How does a small protein hold on to a helical surface where greasy side chains lie among acidic ones? Covering the hydrophobic groups keeps them from water, but any charge covered along with them needs a partner. That is the problem posed by this site on a bacterial HAD family hydrolase.

The target sequence: MREWSWNMIKAVIFDLDDTLTPEMQYVESGYRHVASVLEELILSVRGEAVLTKEEIFTRLMLLFRENNKRVFNRLFESYHLKFELMDVQALVEEYRNHEPDIFYYKEVKEVLLQLRQKKMKLGIITDGPAIAQKKKLEALEAFQDFDKIIVTDELGRDYWKPNGKSFQLMARDLGVDYREMVYVGDNPEKDFYIQKIYPIHTVRVEREEGVYKNSLYLEGVREMYKISSLDKLPGLLSHME

The starting 70-residue minibinder: MKKYLFSLIEKYDDKEELLEAIREVLPSFISSDRLDRVIKLFESSNSYKYLIHFFIRWQFPDDDDEEKSN

The predicted pose of the binder on its target:
Amino acid sequence: MREWSWNMIKAVIFDLDDTLTPEMQYVESGYRHVASVLEELILSVRGEAVLTKEEIFTRLMLLFRENNKRVFNRLFESYHLKFELMDVQALVEEYRNHEPDIFYYKEVKEVLLQLRQKKMKLGIITDGPAIAQKKKLEALEAFQDFDKIIVTDELGRDYWKPNGKSFQLMARDLGVDYREMVYVGDNPEKDFYIQKIYPIHTVRVEREEGVYKNSLYLEGVREMYKISSLDKLPGLLSHME
Amino acid sequence: MKKYLFSLIEKYDDKEELLEAIREVLPSFISSDRLDRVIKLFESSNSYKYLIHFFIRWQFPDDDDEEKSN
């Protein structure tokens, strides 16, 4: 009987970065802060403005677009500045602790409203350093928009996706069966493998500027459904029943 | 001098005590305007010990090898 189907969706769980908010906004926000800090440090050492924060920010963005690894190391190298590991760590800590200037994607608030009107439980499961993810969630005021939020780093690094523990806790705390859950993400490396661990439905939202959009699928495990924008999600869920 | 300044970071767990100690030493090496700016930067940061370490290393670049002496 369709009215007793365990496939009826009662909870929608989202990734954060490049799903609800553009990761590039966070990167820009963080690099503006780091550029300001570095400008002030150089001014304090030299007594004059050798490099402006605008020049530093532009360089950081160029370096990131070339390769998103070791950006602060490469920044120092590009200026021919002598540096040690601790100098890089200083900028990493400033980046992780900054107050982000970020927003949801334009369709998110309306989609969340529509899902609430359908009595869906709403959650977030997100990876990343706990301090950084908590700062993002605070800046978005996400705690008032979702019934449960799990920052996997608070469980420990071993519990980041594709580890299933966060999904188990989410199902328990929302009081739903795995078959009644949908996970919506953007990263083929880690967001969709959960369907091999639990009978959770998966949806990929394709973000044009998504940092991991061209990454390989973990063990070739693909999402069950693919959409180009979250505004397609309420309609998709109606067909899943 | 660099070694001494690094020792202040290790000596003081309290942020205000550390910044006060730095305020007593740095005027010998930098102008009051620069000191006020950098102290304000440290005050606003949760990672101030890293920033202080960074500033000291860049302010006193010729003292690197003294960290190895017995």

All structures and binding effects described here come from calculation, not from experiment. Each step makes substitutions in the binder and is compared with the reference, the best design so far. Residues belong to the binder unless identified as the target's.

Step 1. What does V38F+L41I+L51M+R57M do? V38 touches target S44, L41 target V37, E40 and L41, and L51 target V37 and E94. R57 forms salt bridges with target E84 and D87.

Prediction: The set is strongly deleterious, and no reliable complex emerges. Losing the arginine's charge pairing may contribute, but the four effects cannot be separated.

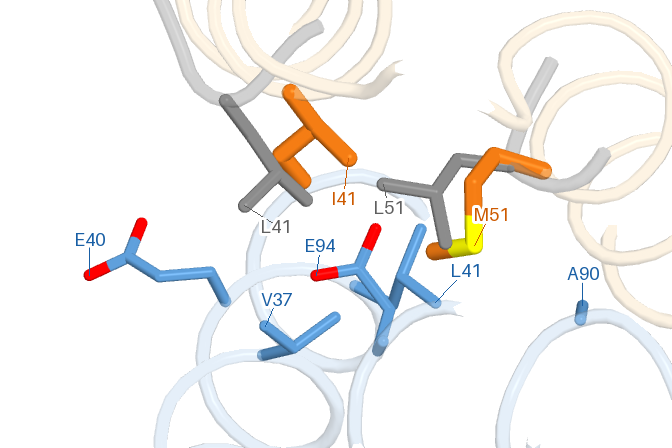
L51M and L41I near target V37, E40, L41 and E94, with old side chains gray, new ones orange and target residues blue, as in all close-ups. Here and below, any dashes link polar atoms that lie close in one sampled model; some don't hold up in repeat predictions, and the text doesn't count them.

Step 2. The loop residue S45 hydrogen-bonds to target E94. How does S45D fare?

Prediction: Predicted affinity falls, and the binder's placement becomes uncertain. Aspartate probably repels the glutamate to which serine could donate a hydrogen bond.

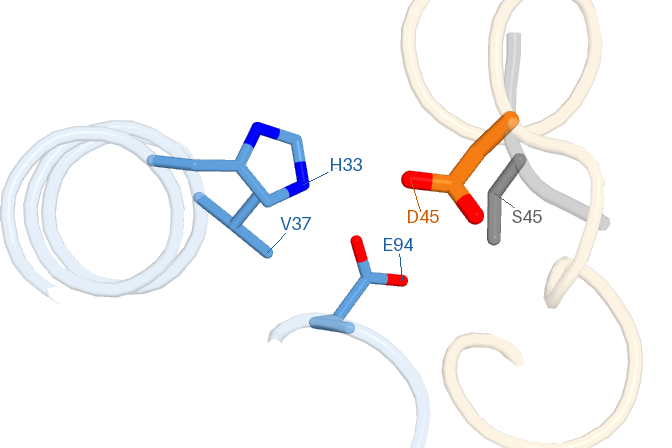
S45D with target H33, V37 and E94.

Step 3. What follows from R34V+R37Q+L41N+Q59L? R34 hydrogen-bonds to the backbone of target S44 and V45, R37 pairs with target E40, L41 covers target V37 and L41, and Q59 grazes target S44 and V45.

Prediction: The calculation strongly disfavors the combination and finds no dependable binding mode. Removing both arginines while making a hydrophobic contact polar is a plausible cause.

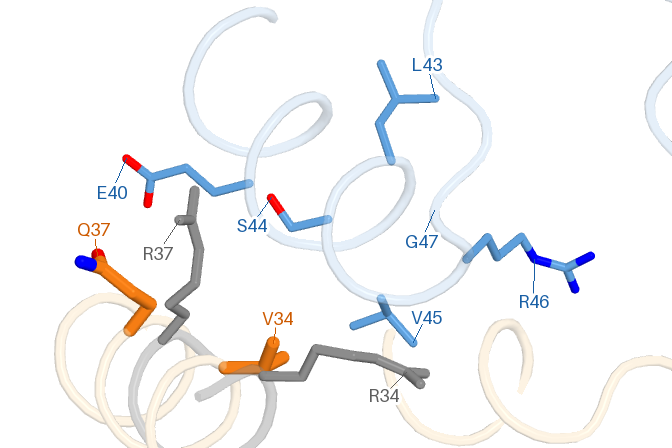
R34V and R37Q with target E40, L43, S44 and V45.

Step 4. N46, in the loop between helices 3 and 4, only brushes target N97. What is the effect of N46E?

Prediction: It is predicted to be beneficial and joins the reference. E46 rests against target N97 and forms a salt bridge with target K135, which apparently outweighs the nearby negative charge of target E99.

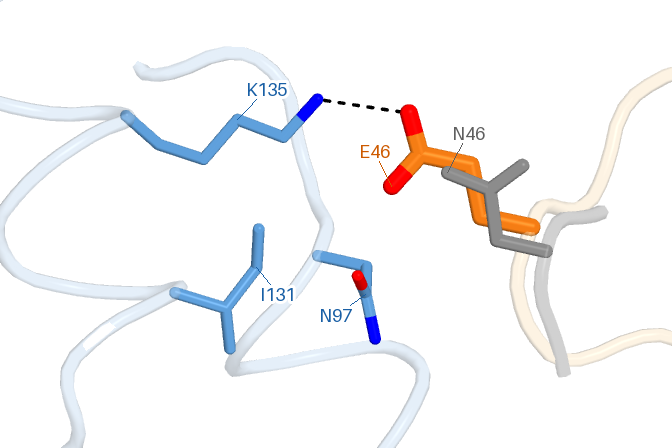
N46E with target N97, I131 and K135.

Step 5. F29 in helix 2 has no lasting contact with the target. Does F29Q matter?

Prediction: The substitution is predicted to be neutral and is not kept. Q29 also stays off the interface, which likely explains the indifference.

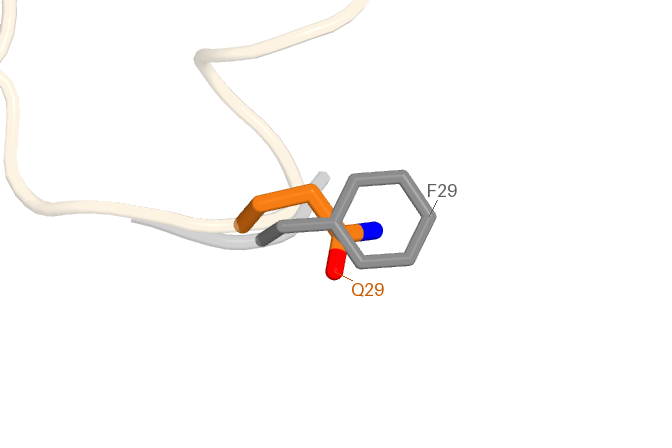
F29Q, with no target residue close enough to show.

Step 6. What about S47Y+Y50L+F55V+W58N? S47 hydrogen-bonds to target E94, and Y50 lies along target M86, Q89, A90 and E93. F55 covers target S44 and V45, while W58 meets target V45, F76, L81 and D87.

Prediction: Predicted affinity drops steeply, with no credible docked structure. Shrinking three aromatic residues at once probably leaves much hydrophobic surface uncovered.

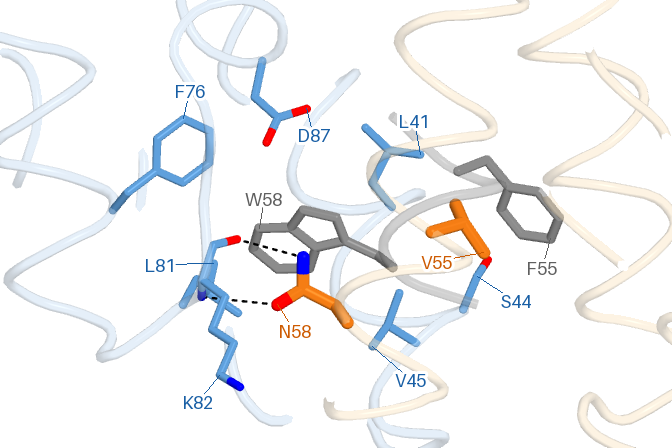
W58N and F55V with target L41, V45, F76 and L81.

Step 7. F54 in helix 4 presses against target L38, L41, F76 and D87. Where does F54M lead?

Prediction: The calculation favors it, and the reference now carries M54. Methionine retains those contacts except target L38, and neighboring F55 reaches target L41. A flexible chain may let the helix settle more comfortably than a rigid ring does.

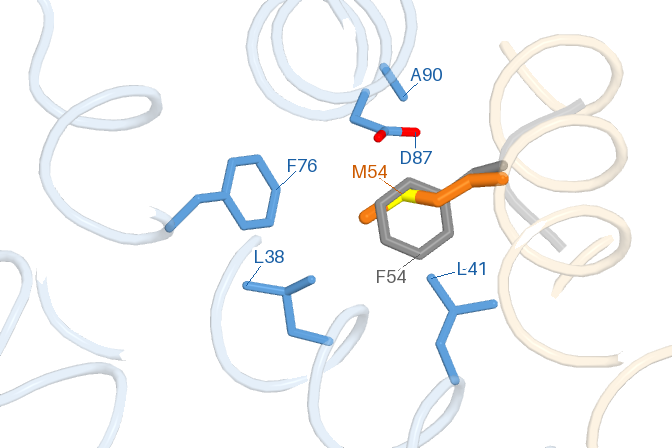
F54M with target L38, L41, F76 and D87.

Step 8. P61 in helix 4 makes no steady target contact. What happens with P61E?

Prediction: It is predicted to be harmful and is set aside. E61 finds no partner here, and the small contact changes elsewhere do not explain the loss.

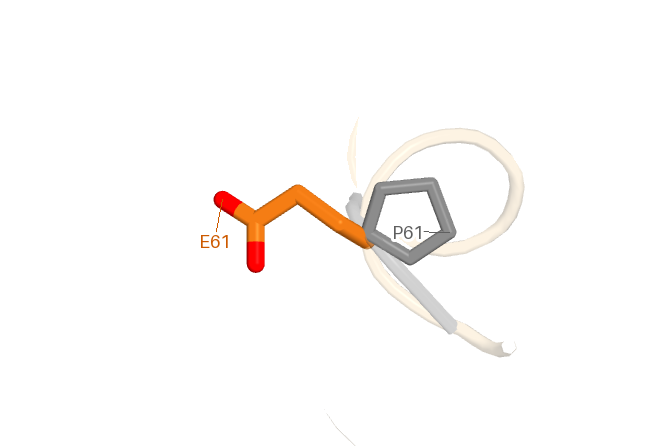
P61E, with no target residue within drawing range.

Step 9. How does L51K+M54Y+W58Y+Q59R compare? L51 sits on target V37 and E94, M54 on target L41, F76 and D87, and W58 on target V45 and F76. Q59 skims target S44 and V45.

Prediction: It is heavily disfavored by the calculation, which cannot place the binder reliably. Added charges and hydroxyl placement may be poorly suited to the hydrophobic patch, though no single substitution can be blamed.

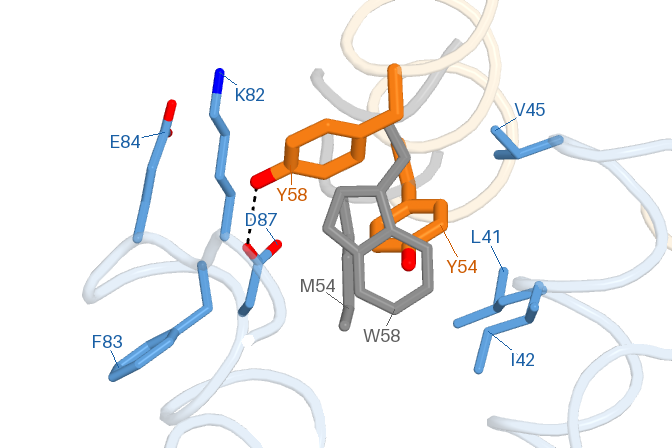
W58Y and M54Y with target L41, I42, V45 and D87.

Step 10. What comes of F6L+S47A+Y50K+Q59L? F6 is off the interface, S47 touches target E93 and hydrogen-bonds to target E94, Y50 spans target M86, Q89, A90 and E93, and Q59 hardly reaches the target.

Prediction: Predicted affinity rises, and all four are carried forward. K50 covers the same residues as tyrosine and adds a salt bridge to target E93, while L59 settles on target V45 and F42 meets target L41. Together these gains seem to offset the lost hydrogen bond at position 47 and the lost bridge from E46 to target K135.

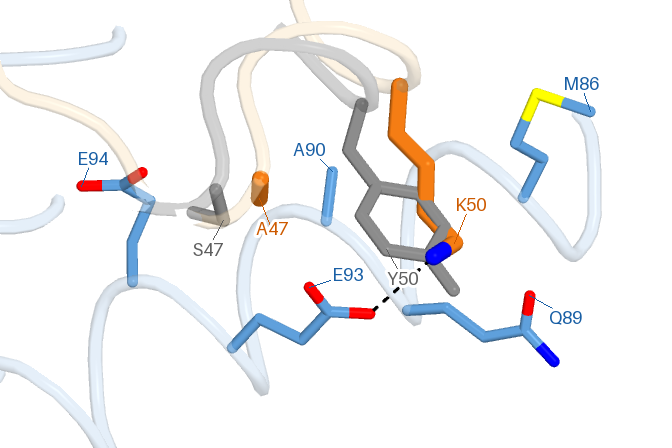
Y50K and S47A with target M86, Q89, A90, E93 and E94.

Step 11. F42 touches target L41, A47 target E93, and L51 target V37 and E94, while K50 pairs with target E93. What does F42L+A47F+K50R+L51Y change?

Prediction: The set is predicted to be neutral, so the reference stands. The binder shifts: R50 pairs with target E84 and D87, Y51 hydrogen-bonds to target E94, and F47 lies against target E93 and E94. L42 loses contact, and R34 and V38 leave target S44, so gains and losses may cancel.

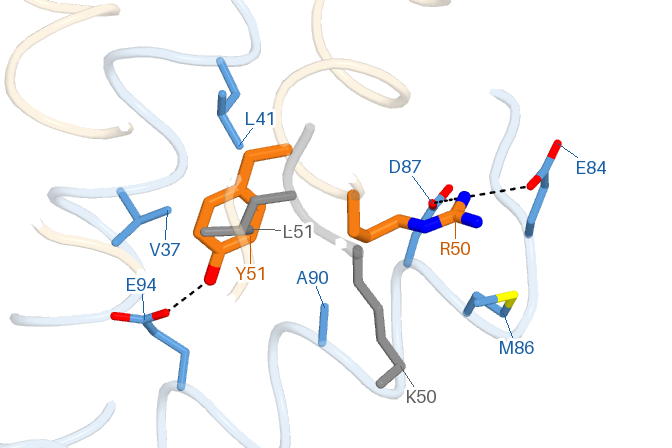
K50R and L51Y with target V37, E84, D87 and E94.

Step 12. How does the interface respond to V38I+L41Y+M54R+L59Y? V38 meets target S44, L41 target V37, E40 and L41, M54 target L41 and D87, and L59 target V45.

Prediction: The result is strongly deleterious in the calculation, with no trustworthy complex. Four larger side chains, one of them charged, may overcrowd the contact surface.

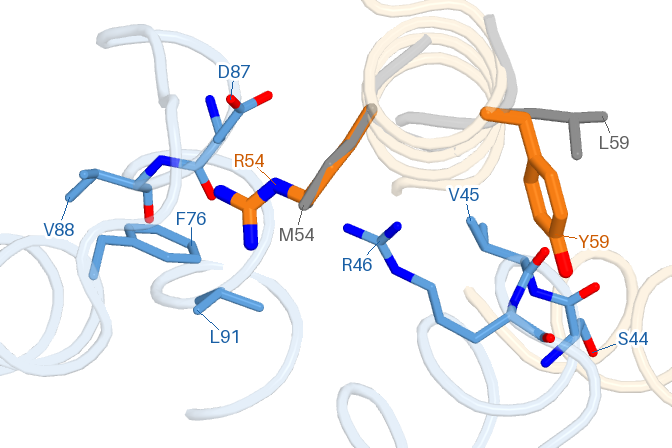
M54R and L59Y, overlaid on the reference pose, with target V45, F76 and D87.

Step 13. I30, in a loop, grazes target S44. L41 and L51 both rest on target V37, and L59 on target V45. What should we expect of I30T+L41V+L51D+L59Q?

Prediction: Predicted affinity falls sharply, and the binding geometry is unresolved. D51 is a likely culprit, since it would put an acid beside target V37 and E94, but it is not tested alone.

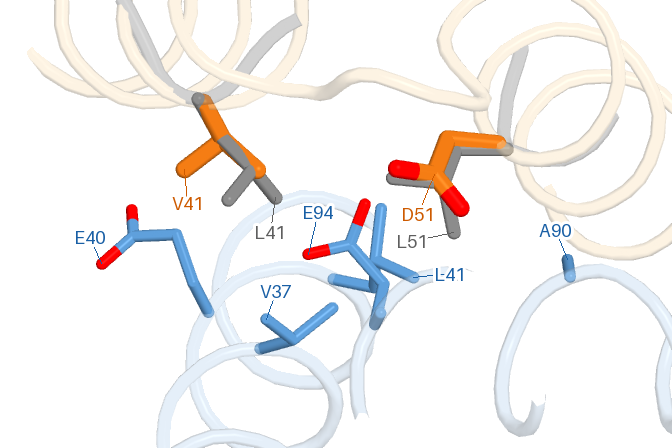
L41V and L51D, overlaid on the reference pose, with target V37, E40, L41 and E94.

Step 14. What is the outcome of P27S+L41V+P61E+E66D? Of the old residues, only L41 steadily touches the target, at its V37, E40 and L41.

Prediction: The combination is predicted to be helpful and becomes the reference. V41 still meets target V37 and E40, E61 forms a salt bridge with target K82, and S27 and D66 stay off the interface. The new bridge may help, but P61E alone was disfavored in step 8, so its effect appears to depend on context.

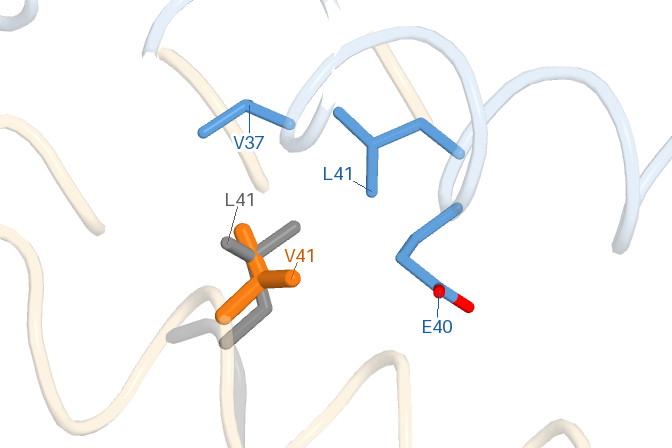
L41V with target V37, E40 and L41.

Step 15. V41 in helix 3 contacts target V37 and E40. What does V41A do?

Prediction: It is disfavored by the calculation and is dropped. A41 makes no steady contact, suggesting that a methyl group is too short to reach.

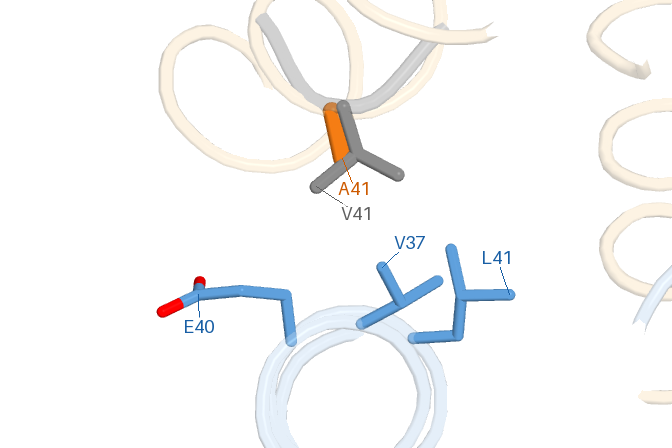
V41A with target V37, E40 and L41.

Step 16. How does A47L+L51V+F55Y+R57D fare? A47 touches target A90 and E93, L51 target V37, A90 and E94, and F55 target L41, S44 and V45. R57 pairs with target E84 and D87.

Prediction: The set is predicted to be very harmful, leaving no convincing bound arrangement. D57 would face two acids, a probable source of repulsion, although the other substitutions may contribute.

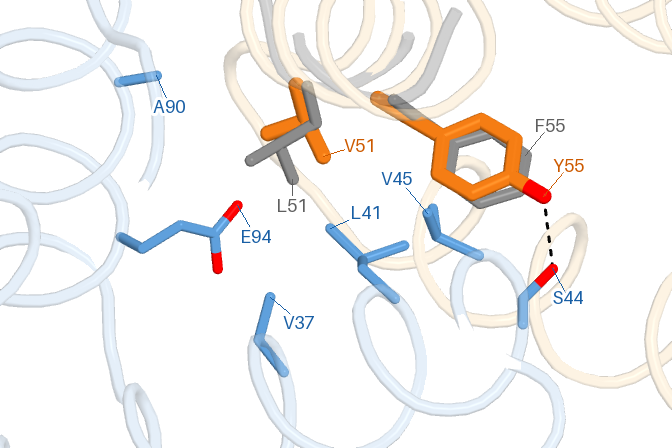
F55Y and L51V with target V37, L41, S44, V45 and E94.

The best design overall is that of step 14, with a confidently modelled interface and a predicted affinity far above that of the start. It carries F6L+P27S+L41V+N46E+S47A+Y50K+F54M+Q59L+P61E+E66D.

Its sequence: MKKYLLSLIEKYDDKEELLEAIREVLSSFISSDRLDRVIKVFESSEAYKKLIHMFIRWLFEDDDDDEKSN

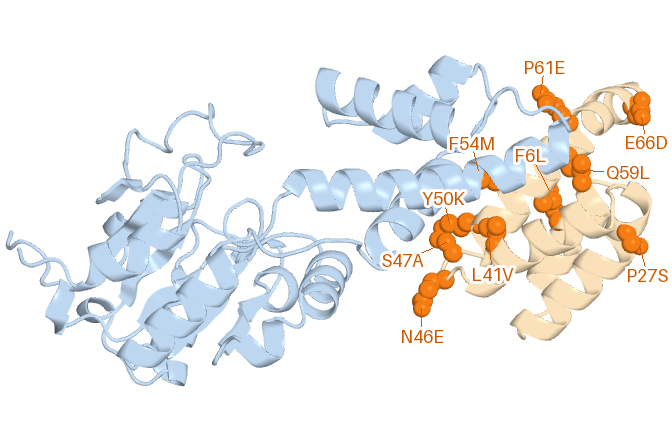
The final complex, with the target pale blue, the binder pale orange and side chains that differ from the start as orange spheres.

What, then, does this target want? The predictions favor a hydrophobic core from helices 3 and 4. V41 and L51 cover target V37, F42 and F55 meet target L41, and F55, W58 and L59 surround target V45, with W58 also reaching target I42, F76 and L81. Single substitutions favor methionine over phenylalanine at position 54 and valine over alanine at position 41.

Around that core, the favored design matches charges: R37 with target E40, K50 with target E93, R57 with target E84 and D87, and E61 with target K82. Serine at 45 supplies a hydrogen bond to target E94. Glutamate is favored over asparagine at 46, although its salt bridge does not persist.

The predictions argue against an acid at 45 and too short a side chain at 41. Less certainly, because these substitutions come only in groups, they discourage removing the interface arginines, shrinking F55 and W58, or putting charges at 51 and 54.